# Editing a minibinder against a DUF4382 protein

The target is a DUF4382 domain-containing protein from Mucilaginibacter.

Target sequence: MKKKVMYMVLVAVCFFAYSCSTKNDPTPTTTTYKFMVNGNTYTETTAVDSATSISGGTKDLNALGVTGQSSDKSAQAAIIFFWAGTAKPKAGTYTIVGDATKIAAGQVAALVIDKVTVAKQGIYGTTGLDGSTLTVAVSASGKISLTLPSIVIKGSNFDNTDPKNSVITDVTGSISGSVAEQ

Starting binder sequence: EFDITDADLFPREVDGKPRYYLSLTFGGYTVELRVSPNHAELMENSVDALREYIRAREERERREREAQ

The predicted pose of the binder on its target:
């Protein structure tokens, strides 16, 4: 490193950061996000770039999907959030609704998939009938995170333990916690 | 409520490596969610269960229409 490089050491701690730099390999930020589905706790998978896309339909929707795994790794869940338009949601408080196909600005809906065991799965959606909201925060890098109070979901439990006698049971449940775009 | 009519799990090759996606169809929309490789193995069994759920739900709805 040259003489100007010594001055660039301050800047290139920024920057050698430039090449080198702590800037050449962005250091991942480790934040643990956890969410609950019907009392079951899931840790959002870290180190996975969760890219979500949505297409089709008659109005523009934007979506963010997150996945999580139980501590013993025997169960998994996914939550997919929907907002109106094509842009990421701005920071703020959003009203929970039950029908993503009719979603308007300032609203959010969610689809929940909960694989409790190999043969038992739940599929739920937000209702919009419980007066719930969620809060979106936006990081310095433009990534979003969501704070979920207890939000009522409704849907079905599917038990396929006996494939000849599979069972769908209509249920009311909840989600809560914190999730983030990774 | 989401009337899911199709579910799939598929790879796409990116930079010579597979990336795995969960795909769900509802209301004329298709949403694709990238899943991790470890999650992809677990989610494959879940997609089979989602397809069985879709079949079972459609059968229940058909029976309910016939009972009206």

All structures and binding effects here are computed predictions, and experiments might show something different.

## Trial 1: H39Q

What happens to affinity when H39Q is introduced into the binder?

Result: Predicted affinity holds steady. On the binder's helix, H39 rests against target T67 and Q76, while glutamine hydrogen-bonds to T67. Trading packing for a hydrogen bond seems an even exchange on this polar patch. The starting design stays.

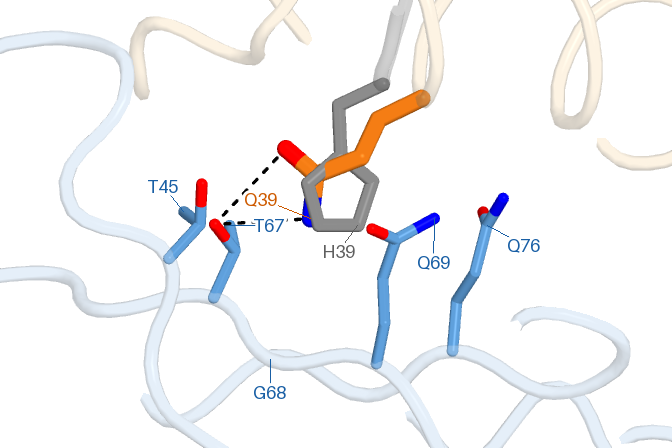
H39Q near target T67 and Q76, with the old side chain gray, the new one orange and target residues blue. These views use one predicted model apiece and draw its polar contacts as dashes; only those that persist from model to model count as bonds in the text.

## Trial 2: L24M, S36Y, N45Q

Does the variant with L24M, S36Y and N45Q bind more or less avidly than the best design so far?

Result: Less avidly, by prediction. Binder strand residue M24 keeps leucine's contact with target I113 and adds L111. In a binder loop, Y36 trades target V48 for A47 and hydrogen bonds to S50. On the helix, N45Q loses a faint contact with target K115.

The binder moves, and its L50 and A56 leave target Q121 and I168. Those losses may outweigh the gains, though no single edit can be blamed. All three are dropped.

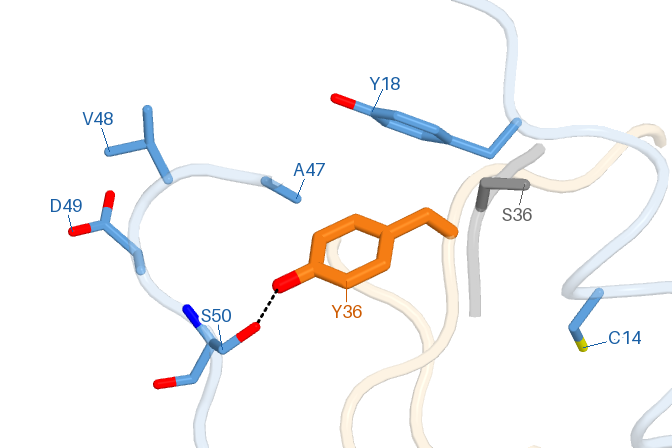
S36Y near target A47, V48 and S50.

## Trial 3: S46A

Is the S46A version a better binder than the best design so far?

Result: No, they are predicted to be on par. Binder helix residue S46 lies against target K115, whereas alanine only grazes target A78 and I113. Binder R60 gains target I168, but L50 and A56 lose contacts. The edit is set aside.

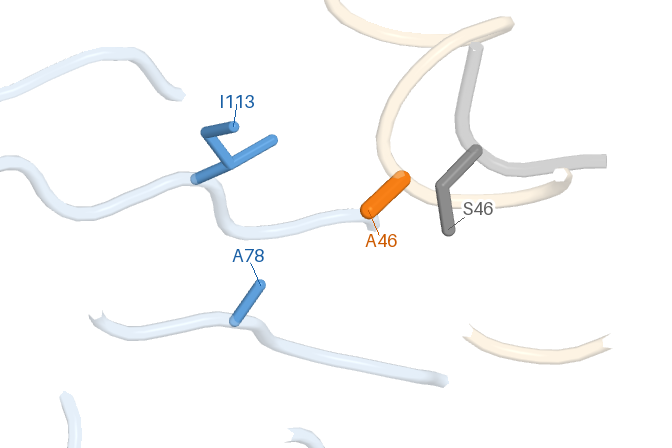
S46A near target A78 and I113, with the old binder laid onto the new pose.

## Trial 4: Y29N

Does binding rise after Y29N?

Result: No, predicted binding falls sharply. Y29, on the binder's third strand, nestles among target I54, G56, G57, L61 and T101 and hydrogen-bonds to the K59 backbone. With asparagine, the binder cannot be placed reliably. A small polar group probably cannot replace the ring's broad surface. Tyrosine stays.

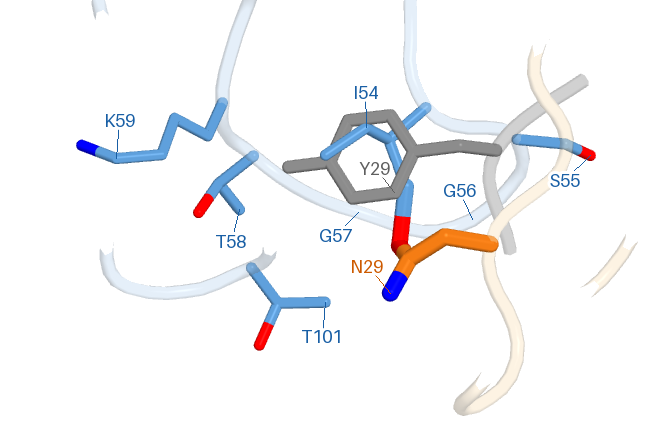
Y29N near target I54, G57, K59 and T101.

## Trial 5: Y29V, H39Q, S46F

Do Y29V, H39Q and S46F together leave binding unchanged?

Result: Yes, predicted binding is about the same. Of tyrosine's target partners, binder V29 keeps only T101, and the repositioned binder loses backbone hydrogen bonds to target S55 and G57. Binder Q39 moves to target T46, while F46 spreads across target T67, Q76, A77, A78, I113 and K115.

The new ring may compensate for the lost one, but this trial cannot separate the effects. The combination is not kept.

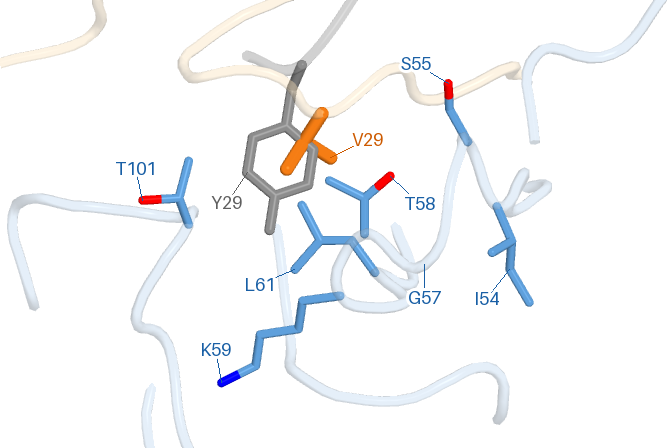
Y29V near target I54, L61 and T101.

## Trial 6: L24V, L33K, H39Y

What happens to affinity with L24V, L33K and H39Y?

Result: Predicted affinity falls steeply. Originally, binder L24 meets target I113, L33 meets target G65 and T67, and H39 meets target T67 and Q76. The variant has no dependable bound arrangement, so new contacts cannot explain the fall. Burying lysine's charge is one possible cause. The edits are discarded.

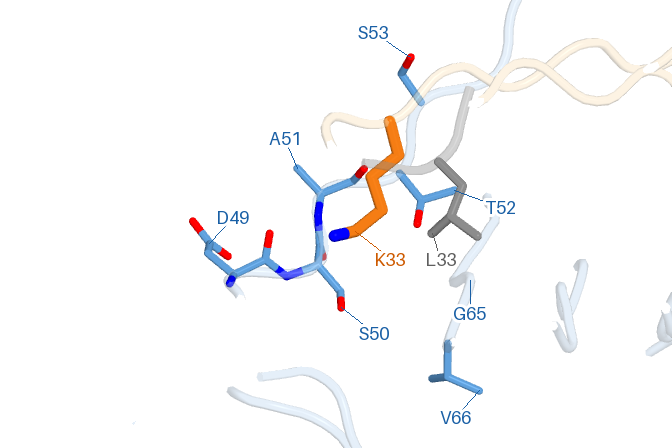
L33K near target A51, T52 and G65, with the variant laid onto the earlier design's pose.

## Trial 7: H39Q, A40I, L42T

Does the variant with H39Q, A40I and L42T bind more or less avidly?

Result: More avidly, by prediction. All three edits lie on the binder's helix. Q39 now hydrogen-bonds to target T45, T67 and Q76, polar partners that suit an amide. Binder T42 stays against target Q76 but loses leucine's backbone hydrogen bond to K115. Binder I40, like the alanine before it, makes no lasting target contact.

H39Q alone is neutral, so the gain seems to need at least one of its companions. This becomes the best design so far.

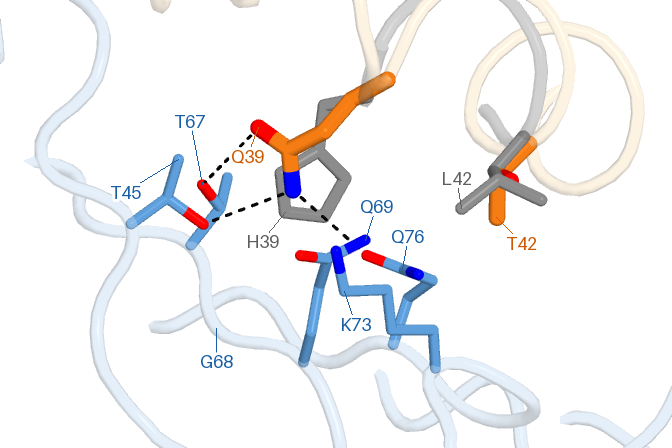
H39Q and L42T near target T45, T67 and Q76.

## Trial 8: L33Q

Is the L33Q version a better binder than the best design so far?

Result: No, it is predicted to be much poorer. Binder strand residue L33 covers target G65. Glutamine instead touches target A63 and hydrogen-bonds to the V48 backbone, and the displaced binder loses hydrogen bonds to target G57 and K59. The flat surface over a glycine probably suits a nonpolar side chain better. Leucine stays.

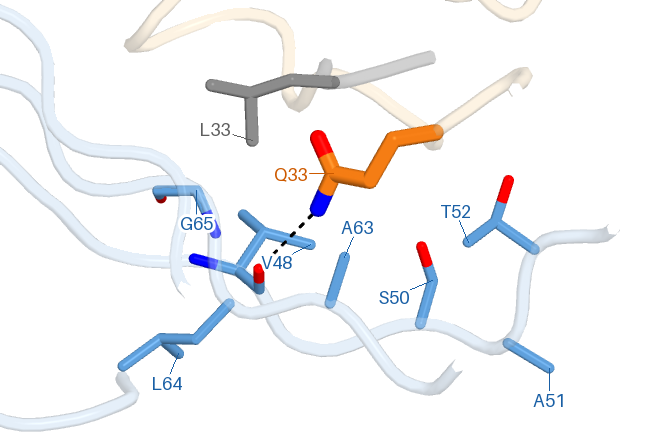
L33Q near target V48, A63 and G65.

## Trial 9: F2R

Does binding rise after F2R?

Result: No, computed binding drops a long way. Binder loop residue F2 fills a largely hydrophobic pocket formed by target F82, A100, A110, L111 and G125. Arginine reaches only target T101, and as the binder moves, its I4 loses target L111. The pocket apparently has little to offer a charged group. F2 is retained.

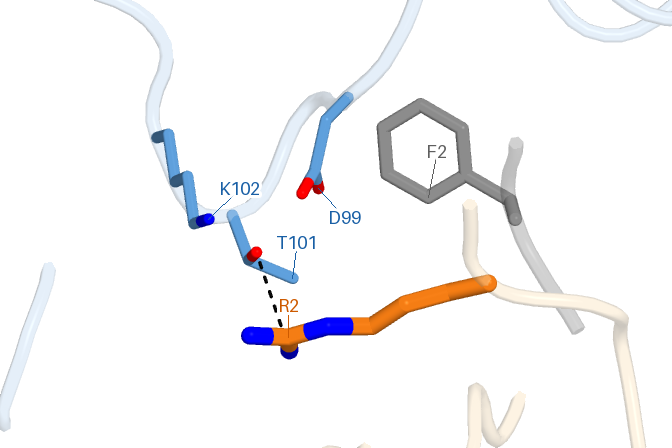
F2R near target D99, T101 and K102, with the old binder laid onto the new pose.

## Trial 10: R57F

Does R57F leave binding unchanged?

Result: No, predicted binding goes far down. Binder helix residue R57 only brushes target I168, and phenylalanine makes fuller contact. However, the binder resettles: its S46 hydrogen-bonds to target K115 instead of Q121, and its L50 also loses Q121. A local gain may disturb the rest of the helix, though these contacts hardly explain so large a drop. The edit is dropped.

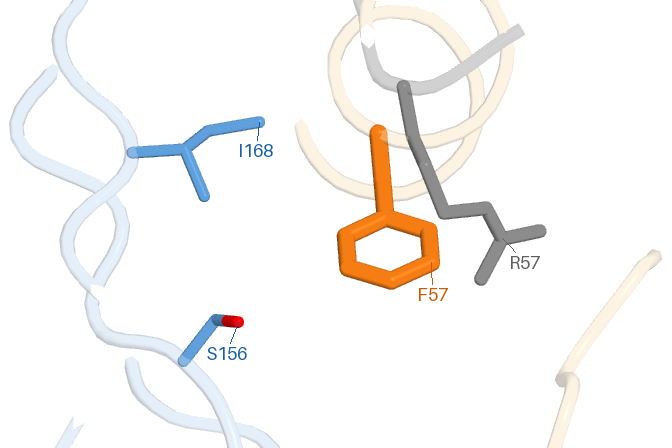
R57F near target S156 and I168.

## Trial 11: F2M, T30D, L50R

What happens to affinity when F2M, T30D and L50R are introduced?

Result: Modelled affinity falls heavily. Binder M2 keeps the pocket contacts except target G125, and D30 preserves the backbone pairing with target S55. Binder R50 hydrogen-bonds to target Q121 but gives up leucine's nonpolar contact with I123. The binder also shifts, separating its R34 from target D49 and A51. Any of the edits could contribute, and none is kept.

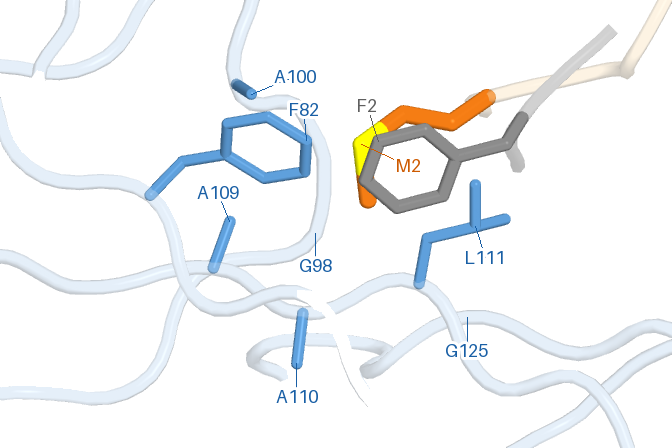
F2M near target F82, A100, A110 and L111.

## Trial 12: Y29L

Does the Y29L variant bind more or less avidly than the best design so far?

Result: Far less avidly, by prediction. Binder Y29 lies along the target stretch from I54 to L61, hydrogen-bonding to the K59 backbone. Leucine, like asparagine, leaves the binder's placement uncertain. Hydrophobicity alone seems insufficient, and valine is tolerated in a variant that also carries other edits. Tyrosine stays.

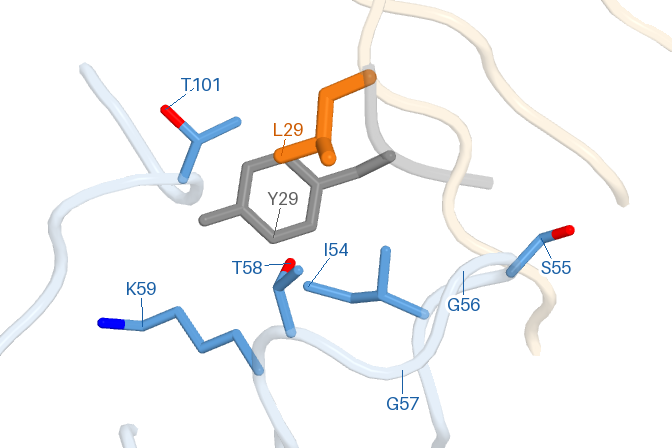
Y29L near target I54, G57, K59 and T101.

## Trial 13: S46A

Is the S46A version a better binder than the best design so far?

Result: Yes, it is predicted to be the better binder. Serine's contact with target K115 and hydrogen bonds to Q121 give way to a methyl group against hydrophobic target I113. The binder adjusts, losing hydrogen bonds to target G57 and K59, while its E1 pairs with the target G98 backbone and its F26 gains target A100 and T101.

The same edit is neutral in trial 3, so its value appears to depend on the helix edits from trial 7. It is carried forward.

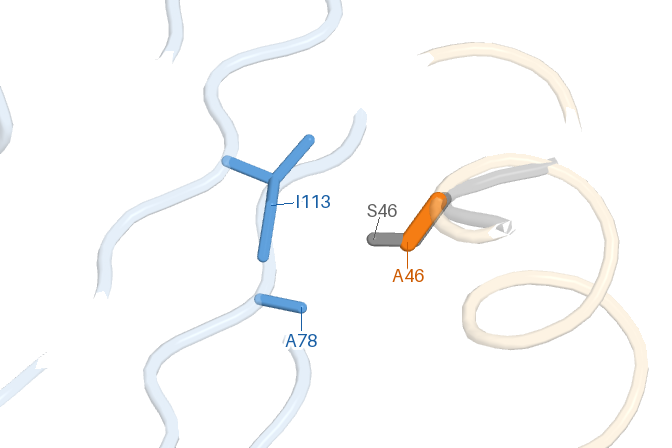
S46A beside target A78 and I113, with the old binder laid onto the new pose.

## Trial 14: I4A, L33E, M43Y

Does binding rise after I4A, L33E and M43Y?

Result: No, predicted binding falls sharply. In the binder's loop, I4A loses target L111. Binder L33, now against target A63 and I80, becomes a glutamate that touches target L64 and hydrogen-bonds to the G65 backbone. On the helix, M43Y keeps target G65 and T67 and adds I80.

The cause is not isolated, but every variant with a polar residue at binder position 33 fares badly. The edits are discarded.

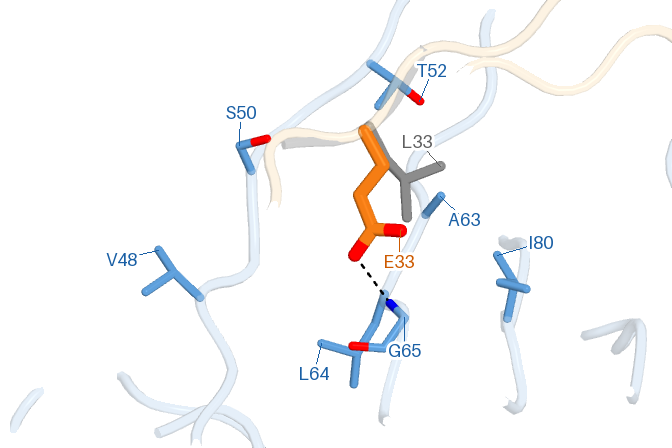
L33E near target A63, L64, G65 and I80.

## Trial 15: R34Q

Does R34Q leave binding unchanged?

Result: Yes, predicted binding is essentially unchanged. By now, binder strand residue R34 only skims target V48 and S50, so there is probably little to lose. Glutamine makes a backbone hydrogen bond with S50 without evident benefit, and is not kept.

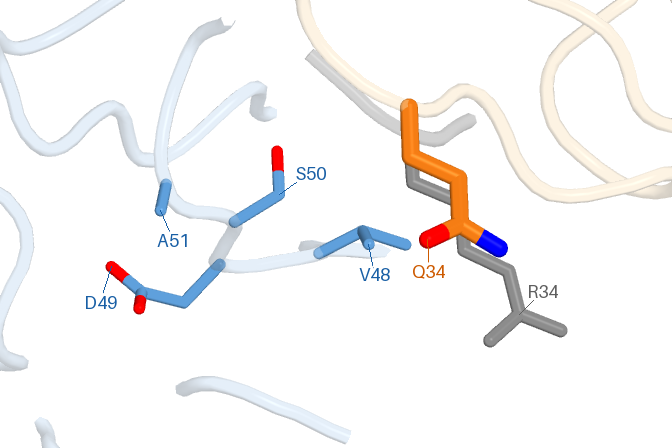
R34Q near target V48, D49 and S50.

## The final design

The overall best comes from trial 13 and carries H39Q, A40I, L42T and S46A. It is predicted to bind far better than the start, with a confidently modelled interface.

Final sequence: EFDITDADLFPREVDGKPRYYLSLTFGGYTVELRVSPNQIETMENAVDALREYIRAREERERREREAQ

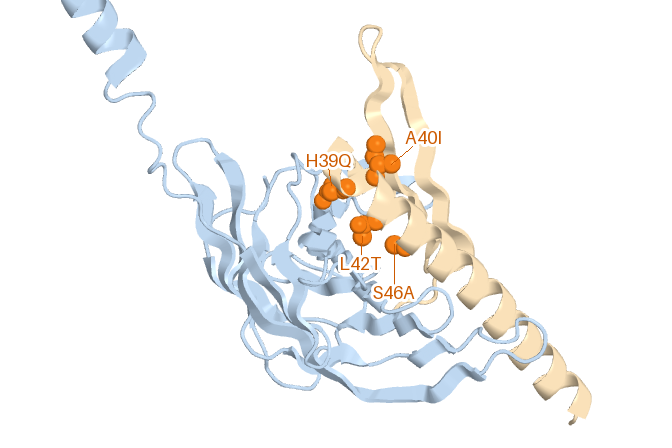
The whole final complex, with the target pale blue, the binder pale orange and side chains that differ from the start as orange spheres.

## What this target wants

The predictions favor a binder strand whose T30 and E32 pair, backbone to backbone, with target S55 and S53. Around it, they favor phenylalanine at binder position 2 for the pocket by target F82 and L111, tyrosine at 29 by target I54 and G57, and nonpolar leucine at 33.

On the binder's helix, they favor Q39, I40 and T42 as a set, with Q39 and T42 facing the polar patch around target T67. With that set in place, alanine at 46 suits target I113. Binder L50 and Y53 extend the interface over target I123 and F158, although Y53 is untested.

The predictions argue against charge at binder position 2, polar residues at 33, phenylalanine at 57, and swapping Y29 alone for a smaller side chain. Added contacts can accompany weaker predicted binding, so each edit needs judging across the whole interface.